Substitutions in an antibody Fv against an archaeal ubiquitin-like protein

The target is a ubiquitin-like domain-containing protein from Archaea.

Target sequence: MMHMQNQEENNMPTYTVTVADSTGDTQVQMTRPEIVATAAETKAWIFVDDRLVDASTLNDNQLNTADAIRLMPGLVGGQ

Starting Fv, with heavy (HC) and light (LC) chains each numbered sequentially: VH: QITLKESGPTLVKPTQTLTLTCTFSGFSLSTIGVSVSWIRQPPGKALEWLALIYFNGSVFNNPSLKSRLTVTKDTSKNQVVLTMTNMDPVDTATYYCARADGKPYLDYWGQGTLVTVSS VL: DIQMTQSPSSLSTSVGDRVTITCRASQGISSYLAWYQQKPGKAPKLLIYEASTLQSGVASRFSGSGSGTDFTFTISSLQPEDVATYFCQQYFSLRLTFGQGTKLEIK

Folding the sequences together gives this model.
């Protein structure tokens, strides 16, 4: 009989994230590392409860207490 | 060259609905990251943000006015439309539309249109 | 809401003088602050974004600094065409808010 790993230790929390793209808003389940990686890949801004949050300071406590989490793409030239 | 221009009635009566159109050129609201905001300025007073619409059609409204505001777009006409219900004399202001290119700092503004609300 | 408080509310000074205007946020906004110039009867014009980045085509005598809650806008040498009202704006929150403005006049 295979040993079951502790689900809490191996399960990363996921959050419902609204991702804005050319087709509209899409809700996706994402872990915090996935949010950060996707934001970097798409040059997206991270909004938590309509507030801009830097990817470098994003933590699970903010995400866990959030009513709304959004990824909003930025323009490449808008640095 | 990027330009925006507000159009619509300049005089409305209390309780009426205001409809303003922002017509723009030199950019598309289908471009990823672009948004258009509506802002108003009562005579001699501070600017007040009303709403914005993102390239994907998502709308964010000022919560204090949320029930009164509707913002739509027509990307093929390069237009954004603001509808504001139940107008009151305190809503007398110059109404602007403005573009953001990514983060919502407003890099191009229309000339504004004064809307007077009176009997 | 994030309140933006500007100081002073008005300022009268001479051509060639250094002008300093401050903007204070009611909570931390990182560097998500813009400065606008509004000449009489005209729409606002973006001068500075990200607290300190000069918008393309804006004269180099304009500058900005600060982060967190305290921000400063500077005109290094006032010119006659700089007569205007200047506003700060935060975009840390999607509920955008503006300072009440600083009216700048020439003596």
């Amino acid at each position: 009989m295979m040993h079951m790993q502790n689900q809490e230790e191996n399960n990363m929390p996921t959050y419902t994230v609204t991702v804005a793209d050319s087709t509209g808003d899409t809700q996706v389940q994402m872990t915090r590392p996935e949010i950060v990686a996707t934001a970097a890949e798409t040059k997206a801004w991270i909004f938590v409860d309509d507030r801009l949050v830097d990817a470098s300071t994003l933590n699970d406590n903010q995400l866990n207490t959030a009513d709304a989490i959004r990824l909003m793409p930025g323009l490449v030239g808008g640095q | 060259q990027i330009t925006l221009k507000e159009s619509g009635p300049t005089l409305v009566k209390p309780t009426q609905t205001l409809t303003l159109t922002c017509t723009f050129s030199g950019f598309s609201l289908s471009t990823i990251g672009v948004s258009v905001s509506w802002i108003r300025q009562p005579p001699g007073k501070a600017l007040e943000w009303l709403a914005l619409i993102y390239f994907n059609g998502s709308v964010f409204n000022n919560p204090s006015l949320k029930s009164r505001l509707t913002v739509t777009k027509d990307t093929s006409k390069n237009q954004v439309v603001l509808t504001m219900t139940n107008m009151d004399p305190v809503d007398t202001a110059t109404y602007y539309c403005a573009r953001a290119d990514g983060k919502p700092y407003l890099d191009y503004w229309g000339q504004g249109t004064l809307v007077t609300v009176s009997s | 809401d994030i309140q933006m408080t500007q100081s002073p509310s008005s300022l009268s000074t001479s051509v060639g003088d250094r002008v300093t205007i401050t903007c204070r946020a009611s909570q931390g906004i990182s560097s998500y602050l813009a400065w606008y110039q509004q000449k009489p009867g005209k729409a606002p014009k973006l001068l500075i974004y990200e607290a300190s980045t000069l918008q393309s085509g804006v004269a180099s005598r304009f500058s900005g600094s600060g982060s967190g809650t305290d921000f400063t806008f500077t005109i290094s040498s006032l010119q006659p065409e700089d007569v205007a009202t200047y506003f700060c704006q935060q975009y840390f929150s999607l509920r955008l808010t503006f300072g009440q403005g600083t009216k700048l006049e020439i003596k």

All structures and effects on binding are computed rather than measured, and they may be mistaken.

The first mutant is HC F55L, in CDR-H2, where the phenylalanine lies against target residues D21 and P73. It is predicted to bind worse than the starting design, which remains the baseline. No reliable binding pose emerges, so the new contacts are unknown. Leucine is still hydrophobic, but it may lack the flat face that suits packing against a proline.

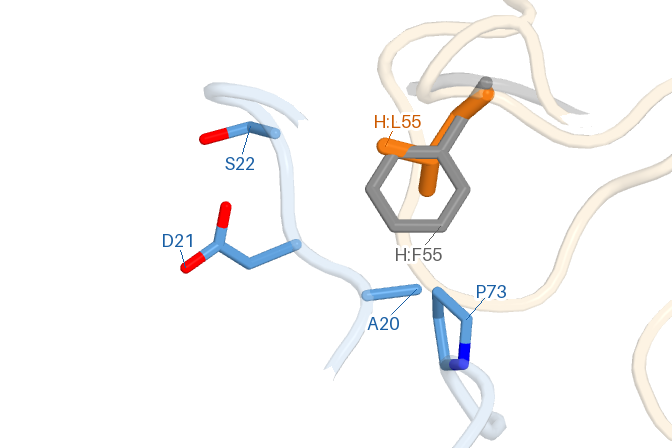
HC F55L, with the old side chain in gray, the new one in orange and target residues A20, D21, S22 and P73 in blue. The close-ups each come from a single predicted structure, whose polar contacts are dashed; the text goes by what most predictions agree on, which may be fewer bonds.

In HC Y54M + HC F60L + LC S93H, both original aromatics contact target M72, HC F60 also meets target R70, and LC S93 grazes target D50 and R51. The combination is predicted to be harmless but brings no gain, and it is not kept. HC M54 still reaches M72 and LC H93 packs against D50 and R51, while HC L60 leaves its former partners and only brushes D50. Gains on one chain may offset losses on the other.

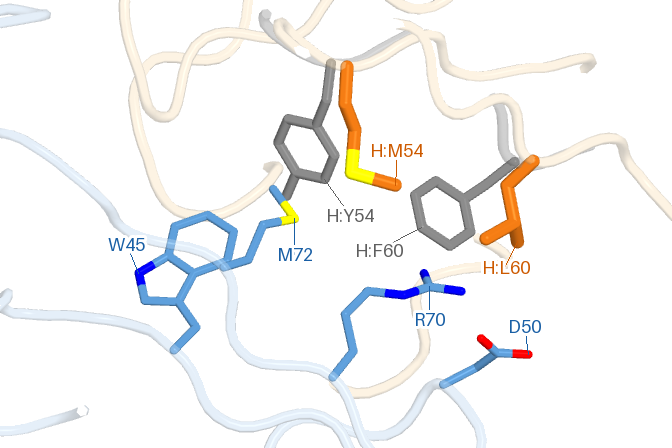
HC Y54M + HC F60L with target W45, D50, R70 and M72.

HC N56R replaces a CDR-H2 asparagine that rests on target G24 and hydrogen bonds to target D25. The substitution is expected to reduce affinity, and the mutant cannot be placed on the target with any certainty. Although arginine can pair with aspartate, it is probably too long for such a close approach.

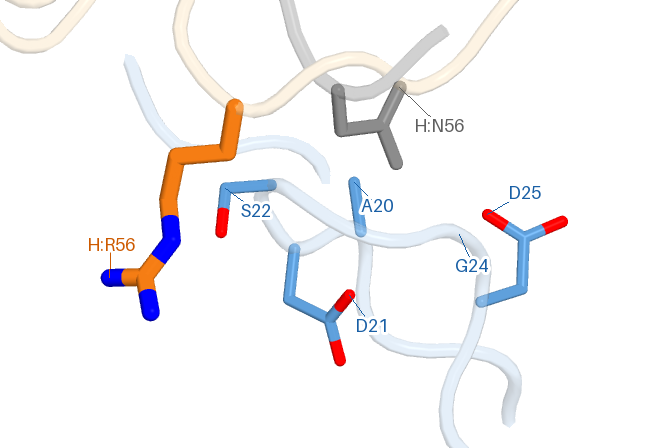
HC N56R with target A20, D21, S22, G24 and D25.

HC Y54W + HC N56S + HC D101F alters the residues that touch target M72, target G24 and D25, and target L75, respectively. Together the substitutions are predicted to be harmful, and the binding geometry becomes uncertain. Added bulk or the loss of the asparagine amide could be responsible, but the effects cannot be separated.

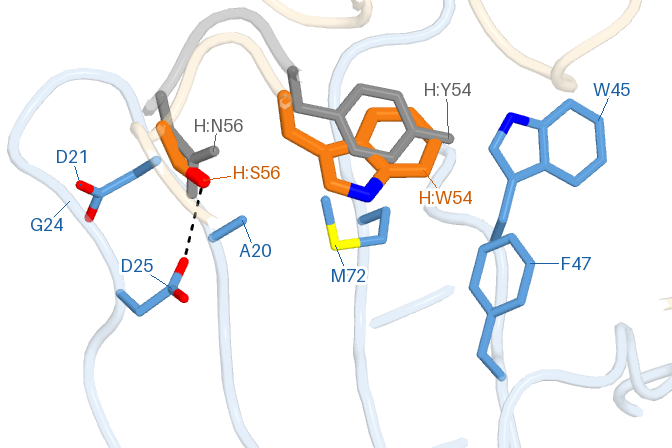
HC Y54W + HC N56S with target residues including G24, D25 and M72.

LC F92V lies in CDR-L3, where the phenylalanine packs against target R51 and its main chain hydrogen bonds to that of target L52. The modelled interface improves, and this mutant becomes the baseline. Valine preserves both interactions, and the backbone of LC G28 gains a hydrogen bond to R51. A smaller side chain plausibly lets the target arginine settle closer to CDR-L1.

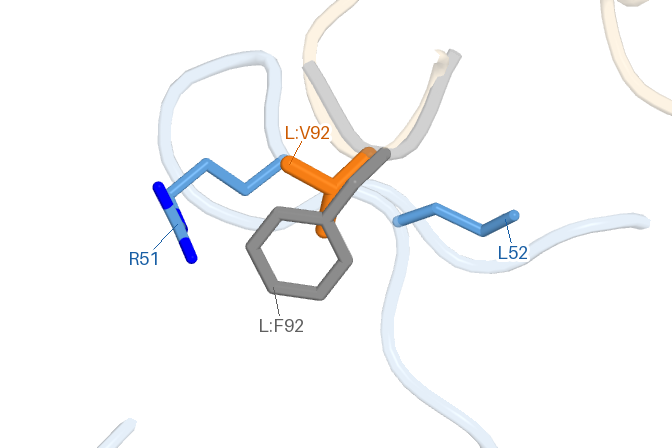
LC F92V with target R51 and L52.

LC V92Y exchanges that valine, with its contacts to target R51 and L52, for tyrosine. This mutant is predicted to bind worse, so valine stays. There is no dependable pose to inspect, but the result fits the idea that an aromatic ring crowds this site.

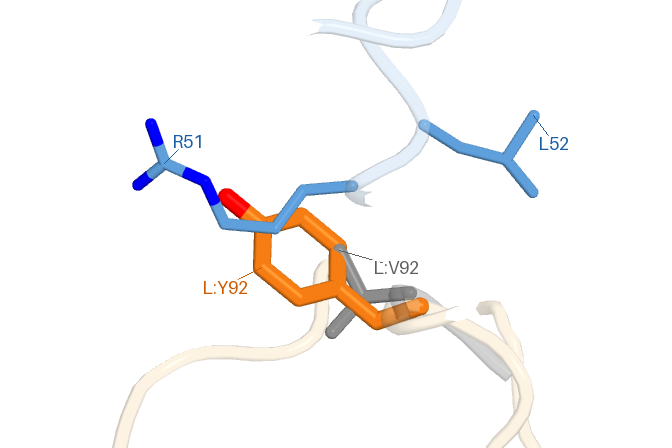
LC V92Y with target R51 and L52.

HC S58K replaces a CDR-H2 serine that hydrogen bonds to target D25. Predicted binding is about the same, and the baseline stands. The lysine gives up that bond and sits near the like charge of target R70, while HC Y54 gains packing against target A20. The added packing may compensate for the less favorable electrostatics.

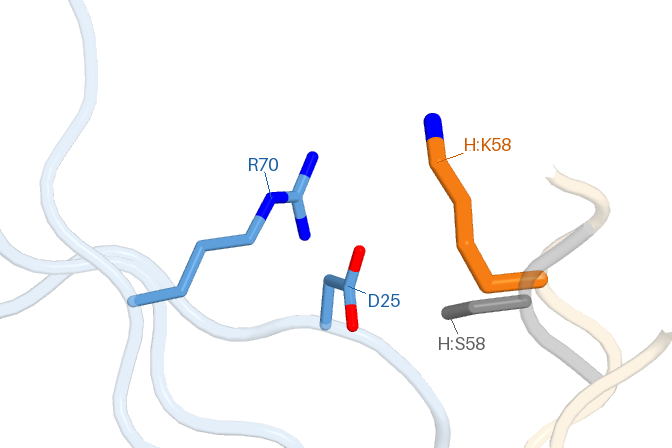
HC S58K with target D25 and R70.

HC S58K + HC D101T + LC Y32R combines the same substitution with changes in CDR-H3 and CDR-L1. In the baseline, HC S58 bonds to target D25, HC D101 only skims target L75, and LC Y32 rests on target L52 while hydrogen bonding to target D54. The set is expected to enhance affinity and is carried forward whole.

HC T101 now packs against L75 and makes a main-chain hydrogen bond with it. LC R32 keeps the L52 contact and forms a salt bridge with D54. As before, HC K58 lies near target R70 and HC Y54 reaches target A20. Since HC S58K alone is neutral, the benefit probably involves one or both of the other substitutions, though neither is isolated.

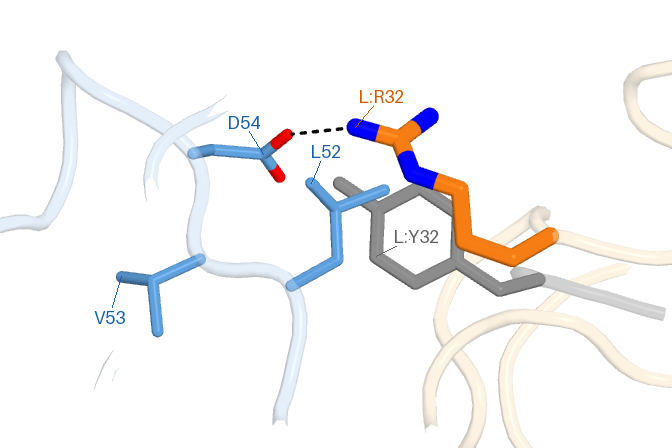
LC Y32R with target L52, V53 and D54.

HC P104F changes a CDR-H3 proline that has no consistent contact with the target. The substitution is predicted to be helpful and joins the baseline. The new ring meets target F47, and LC L94 gains packing against target D50, although HC T101 loses its main-chain bond to target L75 and HC K103 leaves target L52. Covering a hydrophobic patch from a previously idle position appears to outweigh those losses.

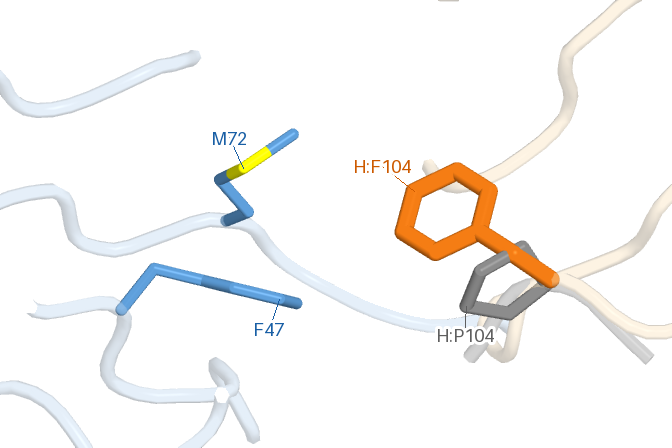
HC P104F with target F47 and M72.

LC V92D puts a charge where valine now contributes chiefly a main-chain hydrogen bond to target L52. It is predicted to be harmless, without an advantage, and is not adopted. Aspartate keeps that bond and adds a salt bridge to target R51. HC T101 and HC K103 recover their lost contacts, and HC F104 reaches target M72. These additions do not explain the unchanged result, though the cost of stripping water from a carboxylate may cancel them.

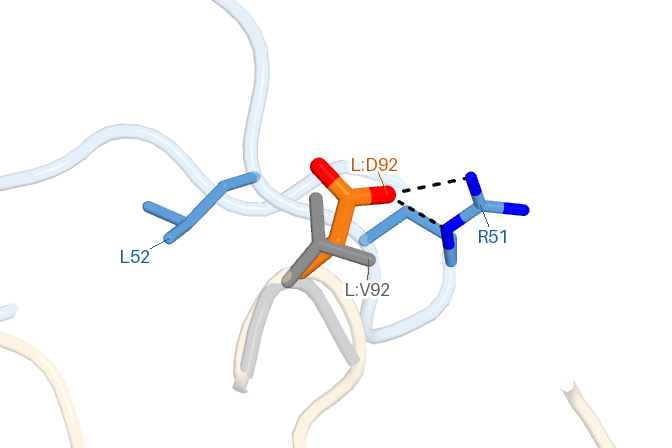
LC V92D with target R51 and L52.

HC F55L + HC F60M + HC G102D spans CDR-H2 and CDR-H3. HC F55 covers target D21, S22 and P73, HC F60 lies on target R70 and M72, and HC G102 lightly touches target W45, G74 and L75. The mutant is predicted to bind far worse and has no well-defined pose. HC F55L is already unfavorable alone, and losing another ring or putting a charge near hydrophobic target residues may compound the damage.

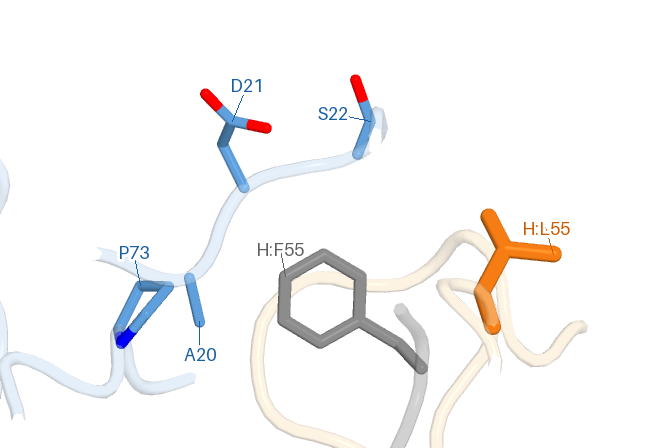
HC F55L, with the mutant laid onto the baseline pose, beside target A20, D21, S22 and P73.

HC N56Q adds a methylene to the asparagine that packs against target G24 and hydrogen bonds both to its backbone and to target D25. The modelled interface deteriorates sharply. Glutamine touches target D21, S22 and G24 but makes neither bond. HC T31 and HC T101 gain contacts with target L75, while LC L94 loses one with target M72. The likely lesson is that an amide must sit at a precise distance, and extra packing cannot replace that geometry.

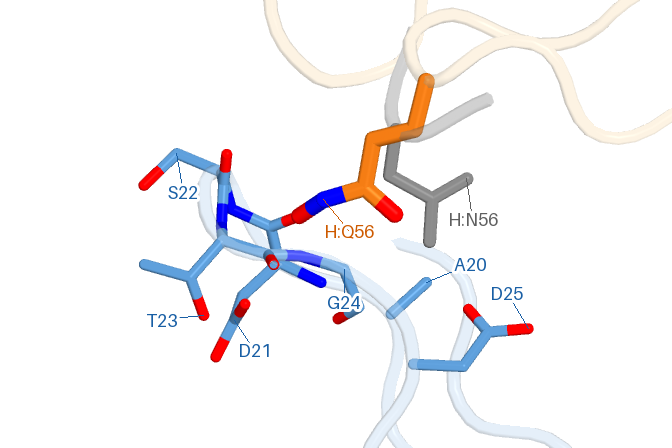
HC N56Q with target residues including D21, S22, G24 and D25.

HC Y54F removes the hydroxyl from a tyrosine that contacts target A20, M72 and P73 and hydrogen bonds to the P73 backbone. This is expected to reduce affinity greatly. The ring stays on A20 and M72, but the bond and packing to P73 disappear, and LC L94 parts from M72. The hydroxyl seems to anchor CDR-H2 to the target's main chain.

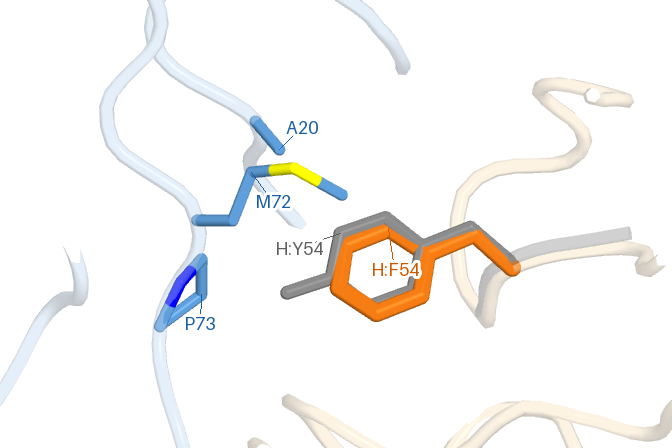
HC Y54F with target A20, M72 and P73.

HC F60M, now on its own, replaces the ring lying across target R70 and M72. It is predicted to be harmful. Methionine reaches the same partners, and M72 gains a contact with HC F104 while losing one with LC L94, so the contacts offer no clear explanation. A flexible chain may simply pack less well here than a rigid aromatic face.

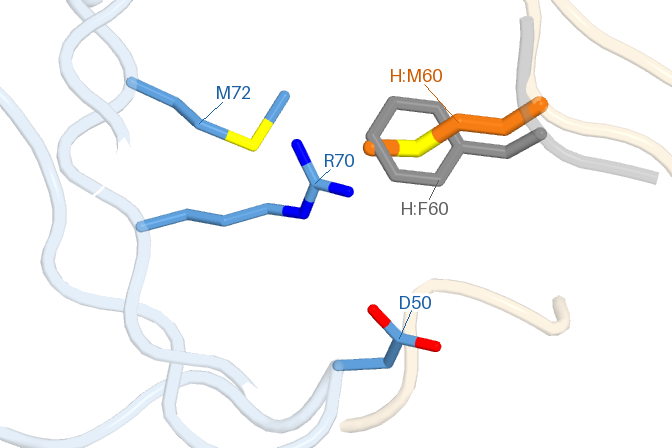
HC F60M with target D50, R70 and M72.

HC Y54S puts a short hydroxyl side chain in place of the tyrosine spanning target A20, M72 and P73. The mutant is predicted to bind worse. Serine scarcely reaches M72 and makes no bond to P73. HC F55 picks up A20, but HC F60 and LC L94 both lose M72. A hydroxyl apparently serves here only when a ring holds it out toward the target.

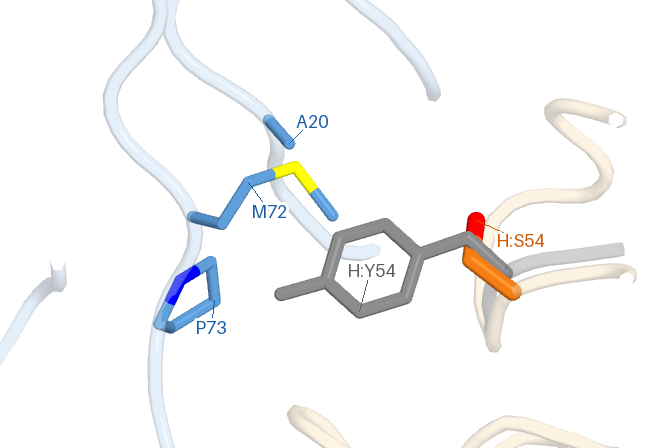
HC Y54S with target A20, M72 and P73.

HC F104R swaps the ring that sits against target F47 for arginine. The substitution is predicted to be very harmful, and no trustworthy model of the complex results. Burying a charge against this nonpolar patch is probably costly.

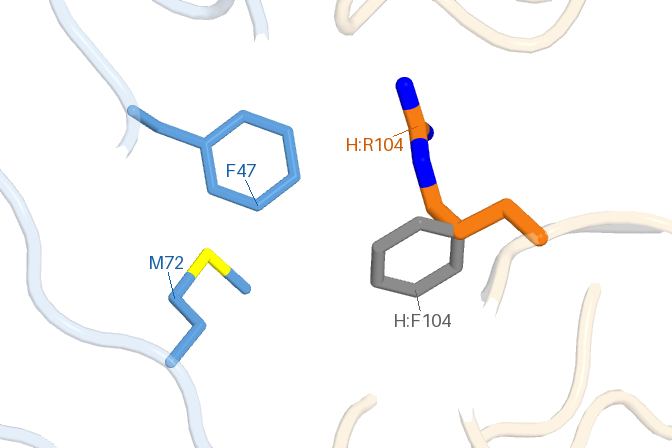
HC F104R, with the mutant laid onto the baseline pose, beside target F47 and M72.

LC R32N shortens an arginine that packs against target L52 but, in the current baseline, no longer forms a salt bridge with target D54. The mutant is predicted to bind better and is kept. Asparagine hardly touches L52, which now meets HC K103. HC T101 regains its main-chain bond to target L75, and HC F104 reaches target M72 as LC L94 leaves it. The benefit looks indirect, with a smaller residue perhaps allowing CDR-H3 to seat more closely.

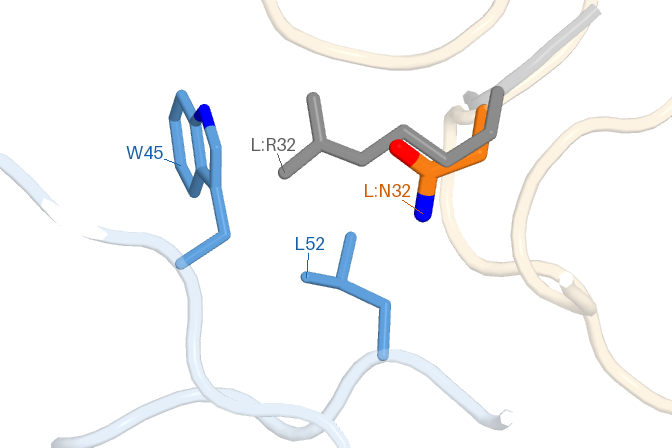
LC R32N with target W45 and L52.

The best design overall carries HC S58K + HC D101T + HC P104F + LC Y32N + LC F92V relative to the starting Fv. It is predicted to bind far better than the start, and its interface is modelled with confidence.

Final sequence: VH: QITLKESGPTLVKPTQTLTLTCTFSGFSLSTIGVSVSWIRQPPGKALEWLALIYFNGKVFNNPSLKSRLTVTKDTSKNQVVLTMTNMDPVDTATYYCARATGKFYLDYWGQGTLVTVSS VL: DIQMTQSPSSLSTSVGDRVTITCRASQGISSNLAWYQQKPGKAPKLLIYEASTLQSGVASRFSGSGSGTDFTFTISSLQPEDVATYFCQQYVSLRLTFGQGTKLEIK

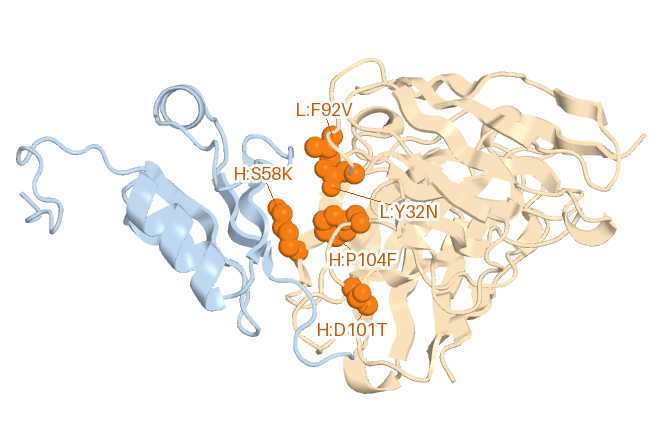
The final complex, with the target in pale blue, the Fv in pale orange and the side chains that differ from the start as orange spheres.

Against this target, the predictions favor a closely fitted CDR-H2. HC Y54 supplies a ring for target A20 and M72 and a hydroxyl for the P73 backbone, while HC N56 offers a short amide to target G24 and D25. Phenylalanine is preferred at HC 55, against target D21, S22 and P73, and at HC 60, against target R70 and M72. HC 58 accepts serine or lysine. In CDR-H3, the favored design places aromatic HC F104 on target F47 and M72, HC T101 along target L75, and HC K103 on target W45 and L52.

On the light chain, the predictions favor compact residues, with asparagine at LC 32 and valine or aspartate at LC 92. Main-chain hydrogen bonds join LC V92 to target L52 and LC L94 to target D50, supported by LC L94 packing against target F47 and LC Q27 bonding to target R51. The predictions argue against an aromatic ring at LC 92, arginine at HC 104, a longer side chain at HC 56, and removing the HC Y54 hydroxyl or the CDR-H2 rings without compensation. Overall, they reward shape and hydrogen-bond geometry more consistently than added charge pairs.